# Editing a minibinder against a leptin-like protein

The starting design is a 63-residue minibinder, two helices joined by a loop, with no reliably predicted position on its target, a leptin-like protein from Syngnathinae (pipefishes and their relatives). All structures and outcomes here are model predictions, and experiments might show something different.

Target sequence, possibly one domain of the protein: MEYITLAVLVFISHAWGTATAAHAPPNPVKMKHDIMWRSNQLLNKLVEKKYPNNATILGPPDQVDGLSSLTSLLEGYEDLIPSSESQVKAEIKSLKGFLDLWKKRHCGGDDRVKSTPAAGSALQLLQSYRTFVPIINVQAHLRVKNILTQLKDNKGNLDKC

Starting binder: GEQEEEEEFLAEFIEMAEQFMKAMAEEIGKDGDEDDKEEAQEEIEEMRKFLRQARRRLRRARR

This is the structural model for those sequences.
Amino acid sequence: MEYITLAVLVFISHAWGTATAAHAPPNPVKMKHDIMWRSNQLLNKLVEKKYPNNATILGPPDQVDGLSSLTSLLEGYEDLIPSSESQVKAEIKSLKGFLDLWKKRHCGGDDRVKSTPAAGSALQLLQSYRTFVPIINVQAHLRVKNILTQLKDNKGNLDKC
Amino acid sequence: GEQEEEEEFLAEFIEMAEQFMKAMAEEIGKDGDEDDKEEAQEEIEEMRKFLRQARRRLRRARR
């Protein structure tokens, strides 16, 4: 068993999920700090990634408006990224997992119904072209990059449900 | 409204796909082993097939 795999399992068992001893959950300030740190690490990786020349976002930009839109958009774009990019998919899923736990704590457990993006959203359009893997992959990366940039520029999105 | 928004998206998608194919063709002309070149050529051919369909769909939508 590799030490990296063991360290990940120990981290998960201590972080936010389960405890064999009485653990106090992290305070809200630490939870949001951890989310922003993870978001910024992923954003830095996406900024450094090389895309084809002149690659731009197709269609209107997404509007991040609180935790519900943030988690719904990340889920949708993660699904569009091909399985060959397993590391980036895992990082998006992990970030969404932390956001979901924070949303449950901050917004209440009873309001965990996911909202769908508005009709005519860029996500729906990209989903209808998902078989164009090379282009859709680039678009999904650019969309996640844009979403995380919006979060970085307005951390208040973590306080709106 | 919504039909015009989809038409504009499709036109922009076609333009980006053409730029993407041009960039891939330029990269194939530089350094790379033959296995990488064959895979890139196959991807370009698949994109060309889709682009013909997308252009046909856009032309019909603009009538």

Each trial edits the incumbent, the best design so far, and is compared with it. Edited residues always belong to the binder.

## Trial 1: isoleucine in place of Leu10, aspartate in place of Gln19

Both residues lie in the first helix, with no dependable contacts to go by. What follows from reshaping one and putting a charge on the other?

Result: The design ranks about the same, and neither edit is kept. The binder still has no settled placement, so contacts offer no explanation.

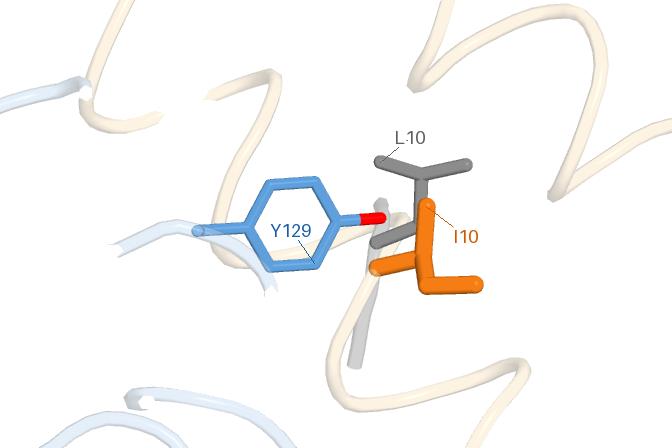
Isoleucine in place of Leu10 near the target's Tyr129, with the old side chain gray, the new one orange and target residues blue. Dashes in these pictures mark polar contacts in a single prediction; only those that persist from model to model count as bonds in the text.

## Trial 2: tryptophan in place of Glu12

Glu12, also in the first helix, has no established partner. How does a large aromatic side chain compare with this acid?

Result: It underperforms in silico and is dropped. The binder's position remains uncertain, which leaves the cause unclear.

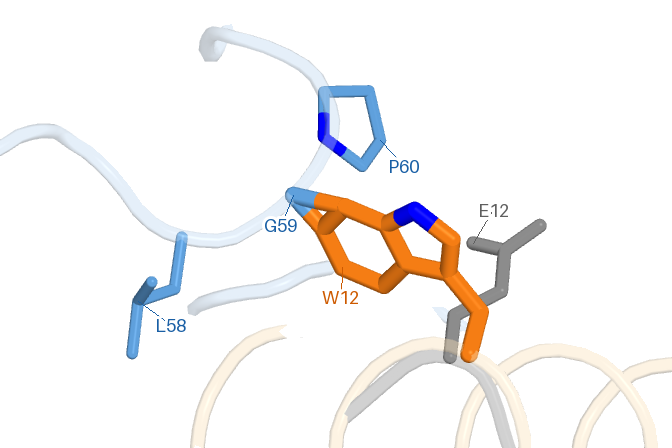
Tryptophan in place of Glu12 beside the target's Leu58, Gly59 and Pro60, with the old binder laid onto the new pose.

## Trial 3: phenylalanine in place of Met16

Met16 sits midway along the first helix, likewise without assignable contacts. What happens when a rigid ring replaces its flexible chain?

Result: The edit is expected to help, and this design becomes the incumbent. The binder now takes a definite position, with Phe16 against the target's Ala55, Leu58 and Ile135. The ring probably anchors it by bridging a target loop and a target helix.

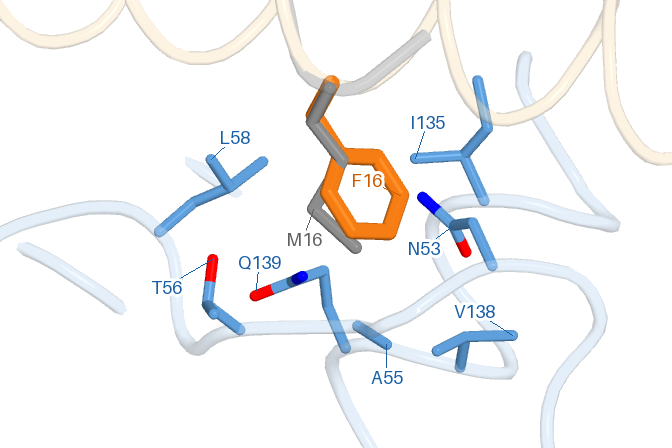
Phenylalanine in place of Met16 among target residues including Ala55, Leu58 and Ile135.

## Trial 4: threonine in place of Gly32

Gly32 lies in the binder's loop and makes no lasting contact with the target. Does a side chain here matter?

Result: The ranking is essentially unchanged, and glycine stays. Thr32 finds no partner either, as expected away from the interface.

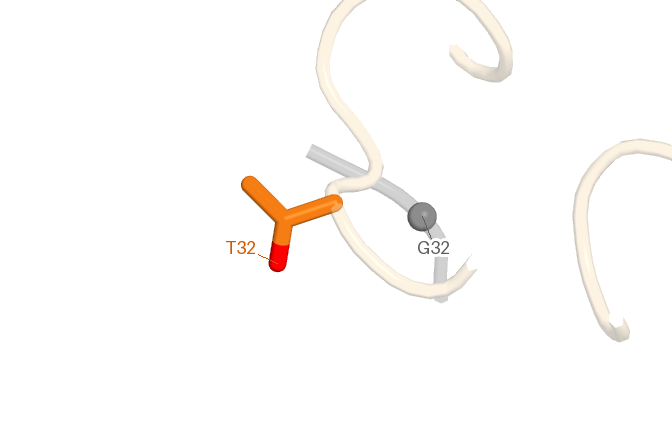
Threonine in place of Gly32, with the old binder laid onto the new pose and no target residue close enough to draw.

## Trial 5: lysine in place of Glu12

In the incumbent, Glu12 brushes the target's Leu58 and Gly59. What does reversing its charge do?

Result: The two designs perform alike in silico, so the incumbent stands. Lys12 only grazes the target's Leu58, and charge probably matters little at this uncharged edge.

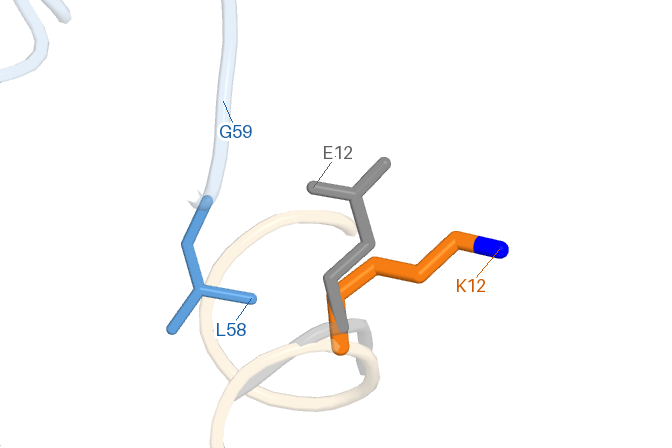
Lysine in place of Glu12 beside the target's Leu58 and Gly59.

## Trial 6: lysine in place of Glu12, methionine in place of Phe13 and Phe20

Along the first helix, Glu12 skims the target's Leu58 and Gly59, Phe13 rests on its Leu58, Tyr129, Phe132 and Ile135, and Phe20 meets its Pro52, Ile135 and Val138. How does this combination fare?

Result: It outperforms the incumbent in silico, and all three edits carry forward. Lys12 stays marginal, Met13 keeps the ring's partners, and Met20 gives up the target's Ile135, while the binder's Phe16 gains the target's Val138. Flexible methionines may let Phe16 settle more fully. Lysine alone made no difference, which points toward them, but neither is tested separately.

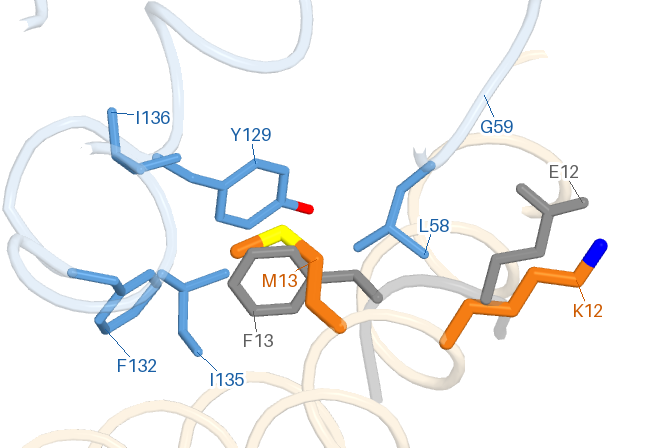
Methionine in place of Phe13 and lysine in place of Glu12, with target residues including Leu58, Tyr129, Phe132 and Ile135.

## Trial 7: glutamine in place of Phe16, asparagine in place of Phe50

Phe16 touches the target's Ala55, Leu58, Ile135 and Val138, while Phe50, in the second helix, lies against its Phe132 and Ile135. What is the effect of trading both rings for amides?

Result: The pair is expected to reduce affinity and is discarded. Gln16 hydrogen-bonds to the target's Thr56 and Gln139, and Asn50 to the backbone of its Thr131. Both lose the target's Ile135, as does the binder's Met47, and Gln16 also leaves the target's Val138. The new bonds apparently fail to repay the lost hydrophobic contact, though the blame cannot be divided between the edits.

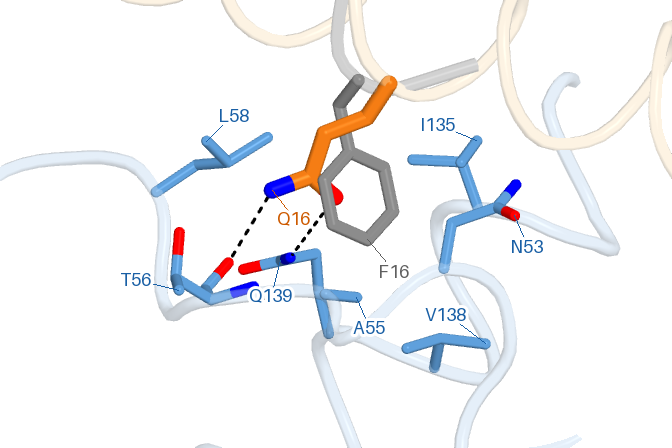
Glutamine in place of Phe16 among target residues including Thr56, Leu58, Ile135 and Gln139.

## Trial 8: methionine in place of Phe9, isoleucine in place of Phe50

Phe9, early in the first helix, nestles among the target's Leu58, Gly59, Leu125, Leu126 and Tyr129. Phe50 contacts the target's Phe132 and Ile135. How do nonaromatic hydrophobic side chains compare?

Result: The design ranks far worse, and both rings remain. Met9 reaches only the target's Leu58 and Leu125, while Ile50 swaps the target's Ile135 for Pro134. Poorer filling around position 9 is a plausible cause, but Ile50 may contribute.

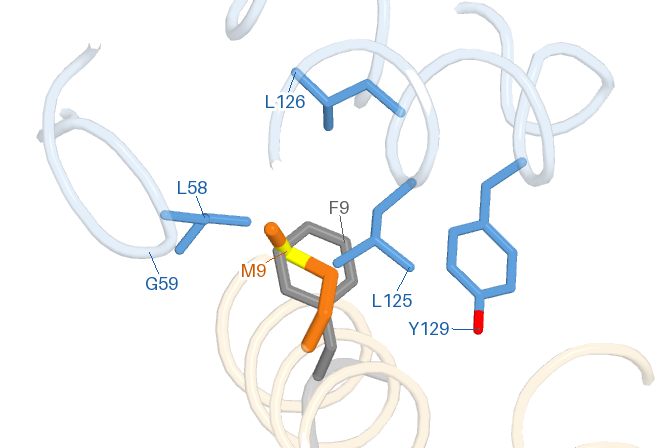
Methionine in place of Phe9 with the target's Leu58, Gly59, Leu125, Leu126 and Tyr129.

## Trial 9: alanine in place of Phe9 and Phe50, leucine in place of Ala61

Phe9 occupies the site between the target's Leu58 and Tyr129, Phe50 leans on its Phe132 and Ile135, and Ala61, near the second helix's end, has no regular partner. What comes of shrinking the rings and enlarging the alanine?

Result: The combination is expected to hurt greatly, and nothing is kept. The binder can no longer be placed reliably. Lost hydrophobic bulk is the likely reason, though this trial cannot say which edit matters.

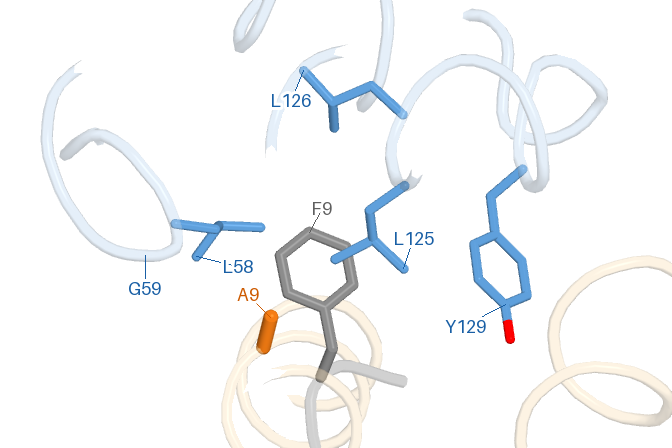
Alanine in place of Phe9 with target residues including Leu58, Leu125 and Tyr129.

## Trial 10: alanine in place of Phe9

Phe9 has the same target neighbors, including Leu58, Leu125 and Tyr129. What does this edit do alone?

Result: It underperforms by a wide margin in silico and is rejected. The binder again loses its defined position, so the ring appears to be an anchor. Its removal could account for the previous outcome, leaving the effect of Ala50 unresolved.

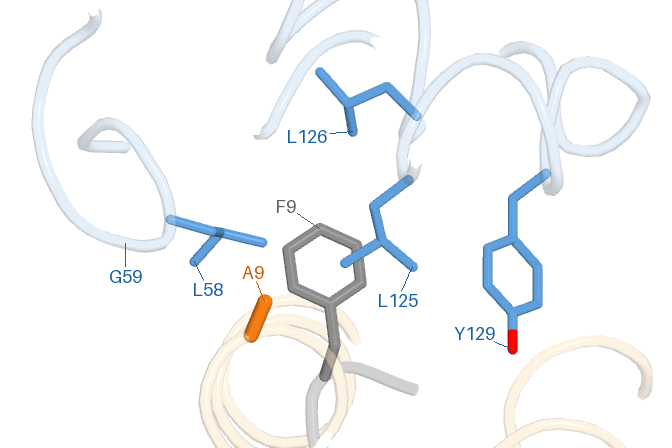
Alanine in place of Phe9 beside the target's Leu58, Gly59, Leu125, Leu126 and Tyr129.

## Trial 11: aspartate in place of Glu46, alanine in place of Phe50

In the second helix, Glu46 just reaches the target's Pro134, and Phe50 presses on its Phe132 and Ile135. What happens when both are made smaller?

Result: The pair is expected to enhance affinity greatly, giving a new incumbent. Asp46 remains peripheral, Ala50 sits against the target's Pro134 and Ile135, and the binder's Met20 picks up the target's Tyr51. A small side chain at 50 may let the helix approach more closely. Still, neither edit is isolated, and the contacts only partly explain so large a gain.

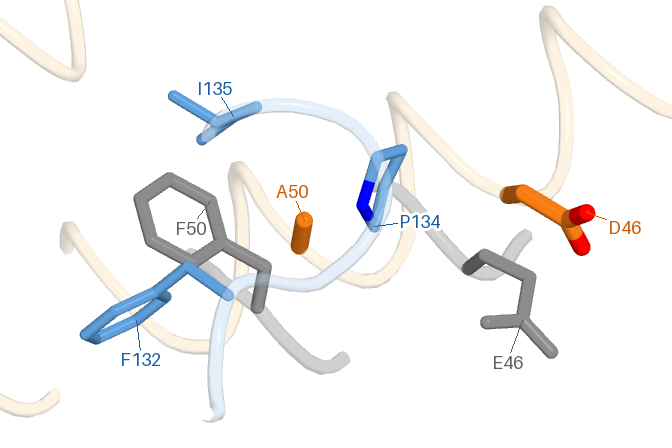
Alanine in place of Phe50 and aspartate in place of Glu46, with the target's Phe132, Pro134 and Ile135.

## Trial 12: phenylalanine in place of Met47

Met47, a turn from Ala50, lies on the target's Pro134 and Ile135. How does a ring suit this spot?

Result: The design ranks better and takes over as incumbent. Phe47 keeps the same partners, while the binder's Met13 loses the target's Tyr129. The contacts alone do not explain the gain, but a flat ring may cover proline and isoleucine more snugly.

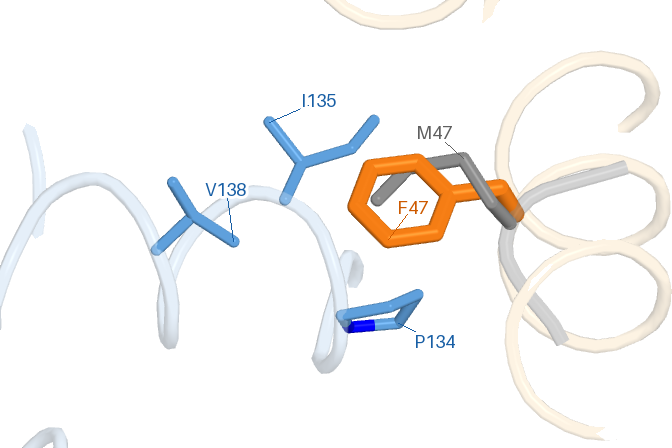
Phenylalanine in place of Met47 with the target's Pro134, Ile135 and Val138.

## Trial 13: lysine in place of Glu6

Glu6, near the start of the first helix, lightly contacts the target's Tyr129. Does the opposite charge make a difference?

Result: No appreciable change is predicted, and Glu6 stays. Lys6 forms a backbone hydrogen bond with the target's Tyr129, and the binder's Phe9 and Met13 gain neighbors. Added contacts evidently need not improve a design.

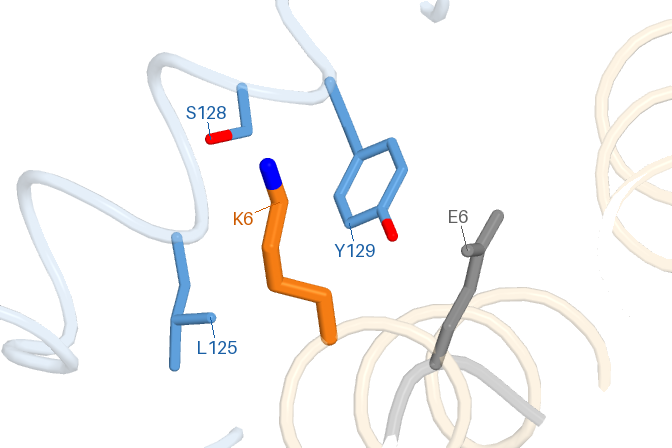
Lysine in place of Glu6 near the target's Leu125, Ser128 and Tyr129.

## Trial 14: isoleucine in place of Phe16

Phe16 spans the target's Leu58, Ile135 and Val138. What does a branched aliphatic side chain do here?

Result: A large drop in affinity is predicted, so Phe16 is retained. Ile16 touches Thr56 and Leu58 in the target's loop but misses Ile135 and Val138 in its helix. Since methionine also did worse than phenylalanine, the site seems to need the ring's size and shape as well as its hydrophobicity.

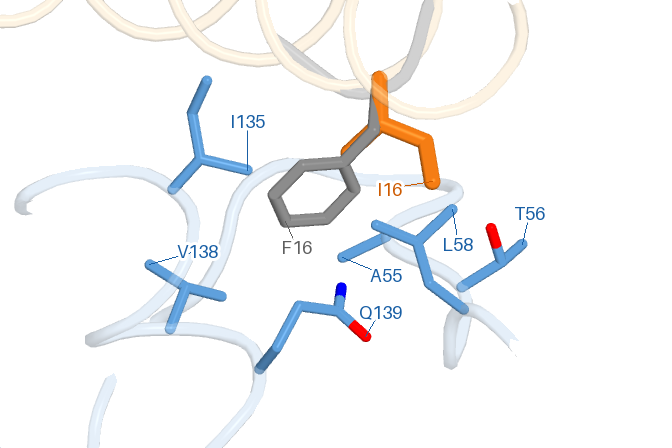
Isoleucine in place of Phe16 among target residues including Thr56, Leu58, Ile135 and Val138.

## Trial 15: glutamine in place of Glu15

Glu15 neighbors Phe16 in the first helix but has no persistent target contact. What does removing its charge do?

Result: The variant ranks level with the incumbent and is not adopted. Gln15 also stays clear of the target, probably facing solvent. The binder's Met13 regains the target's Tyr129 without evident benefit.

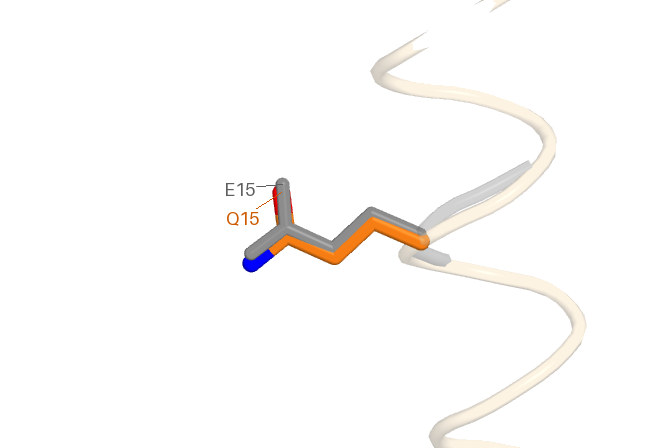
Glutamine in place of Glu15, with no target residue close enough to draw.

## Trial 16: glutamine in place of Glu6, threonine in place of Ala23

Glu6 brushes the target's Tyr129, and Ala23, farther along the first helix, rests on its Pro52. How do these polar replacements fare?

Result: Together they are expected to hurt, and the incumbent stands. Gln6 makes a backbone hydrogen bond with the target's Tyr129, and Thr23 still meets its Pro52. Because Lys6 was neutral, suspicion falls on threonine, which is bulkier and less suited to helices than alanine, but it is not tested alone.

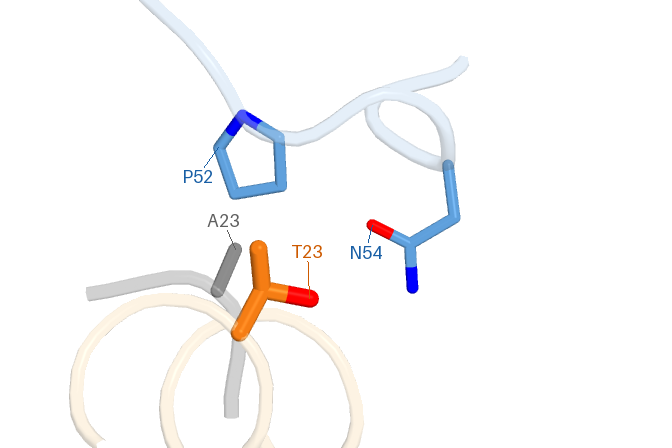
Threonine in place of Ala23 beside the target's Pro52 and Asn54.

## The final design

The best design comes from trial 12. It carries Lys12, Met13, Phe16, Met20, Asp46, Phe47 and Ala50, ranks far better than the start, and has a confidently predicted interface.

Final binder: GEQEEEEEFLAKMIEFAEQMMKAMAEEIGKDGDEDDKEEAQEEIEDFRKALRQARRRLRRARR

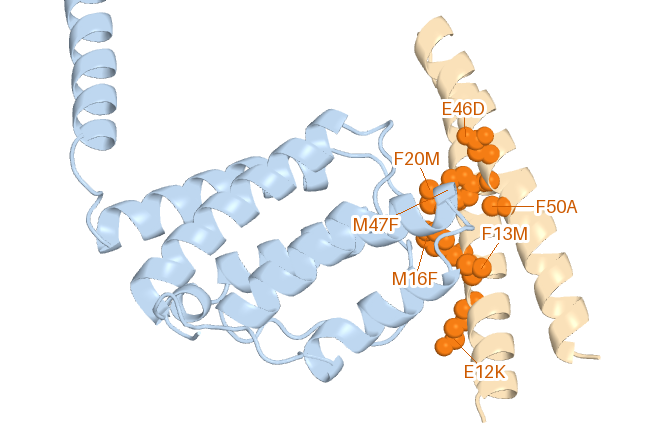
The final complex, with the target pale blue, the binder pale orange and side chains that differ from the start as orange spheres.

## What this target wants from a binder

The predictions favor hydrophobic coverage of the surface where the target's loop residues Pro52, Leu58 and Phe132 adjoin its helical Leu125, Tyr129, Pro134, Ile135 and Val138.

On the binder's first helix, they favor phenylalanine at 9, against the target's Leu58, Leu125 and Tyr129, and at 16, bridging its Leu58 to Ile135 and Val138. Flexible methionines at 13 and 20 and a small alanine at 23 fit around these anchors, though their individual roles are less certain.

On the second helix, they favor phenylalanine at 47 over the target's Pro134 and Ile135, with alanine at 50 and aspartate at 46 supported as a pair. The binder's Gln53 adds a hydrogen bond to the target's Thr131, and its Arg57 rests on the target's Tyr129, though neither was varied.

The predictions argue against shrinking the rings at 9 and 16, against trading hydrophobic contact for hydrogen bonds, and tentatively against threonine at 23. Charge changes at binder positions 6, 12 and 15, and threonine at loop position 32, offer little on their own.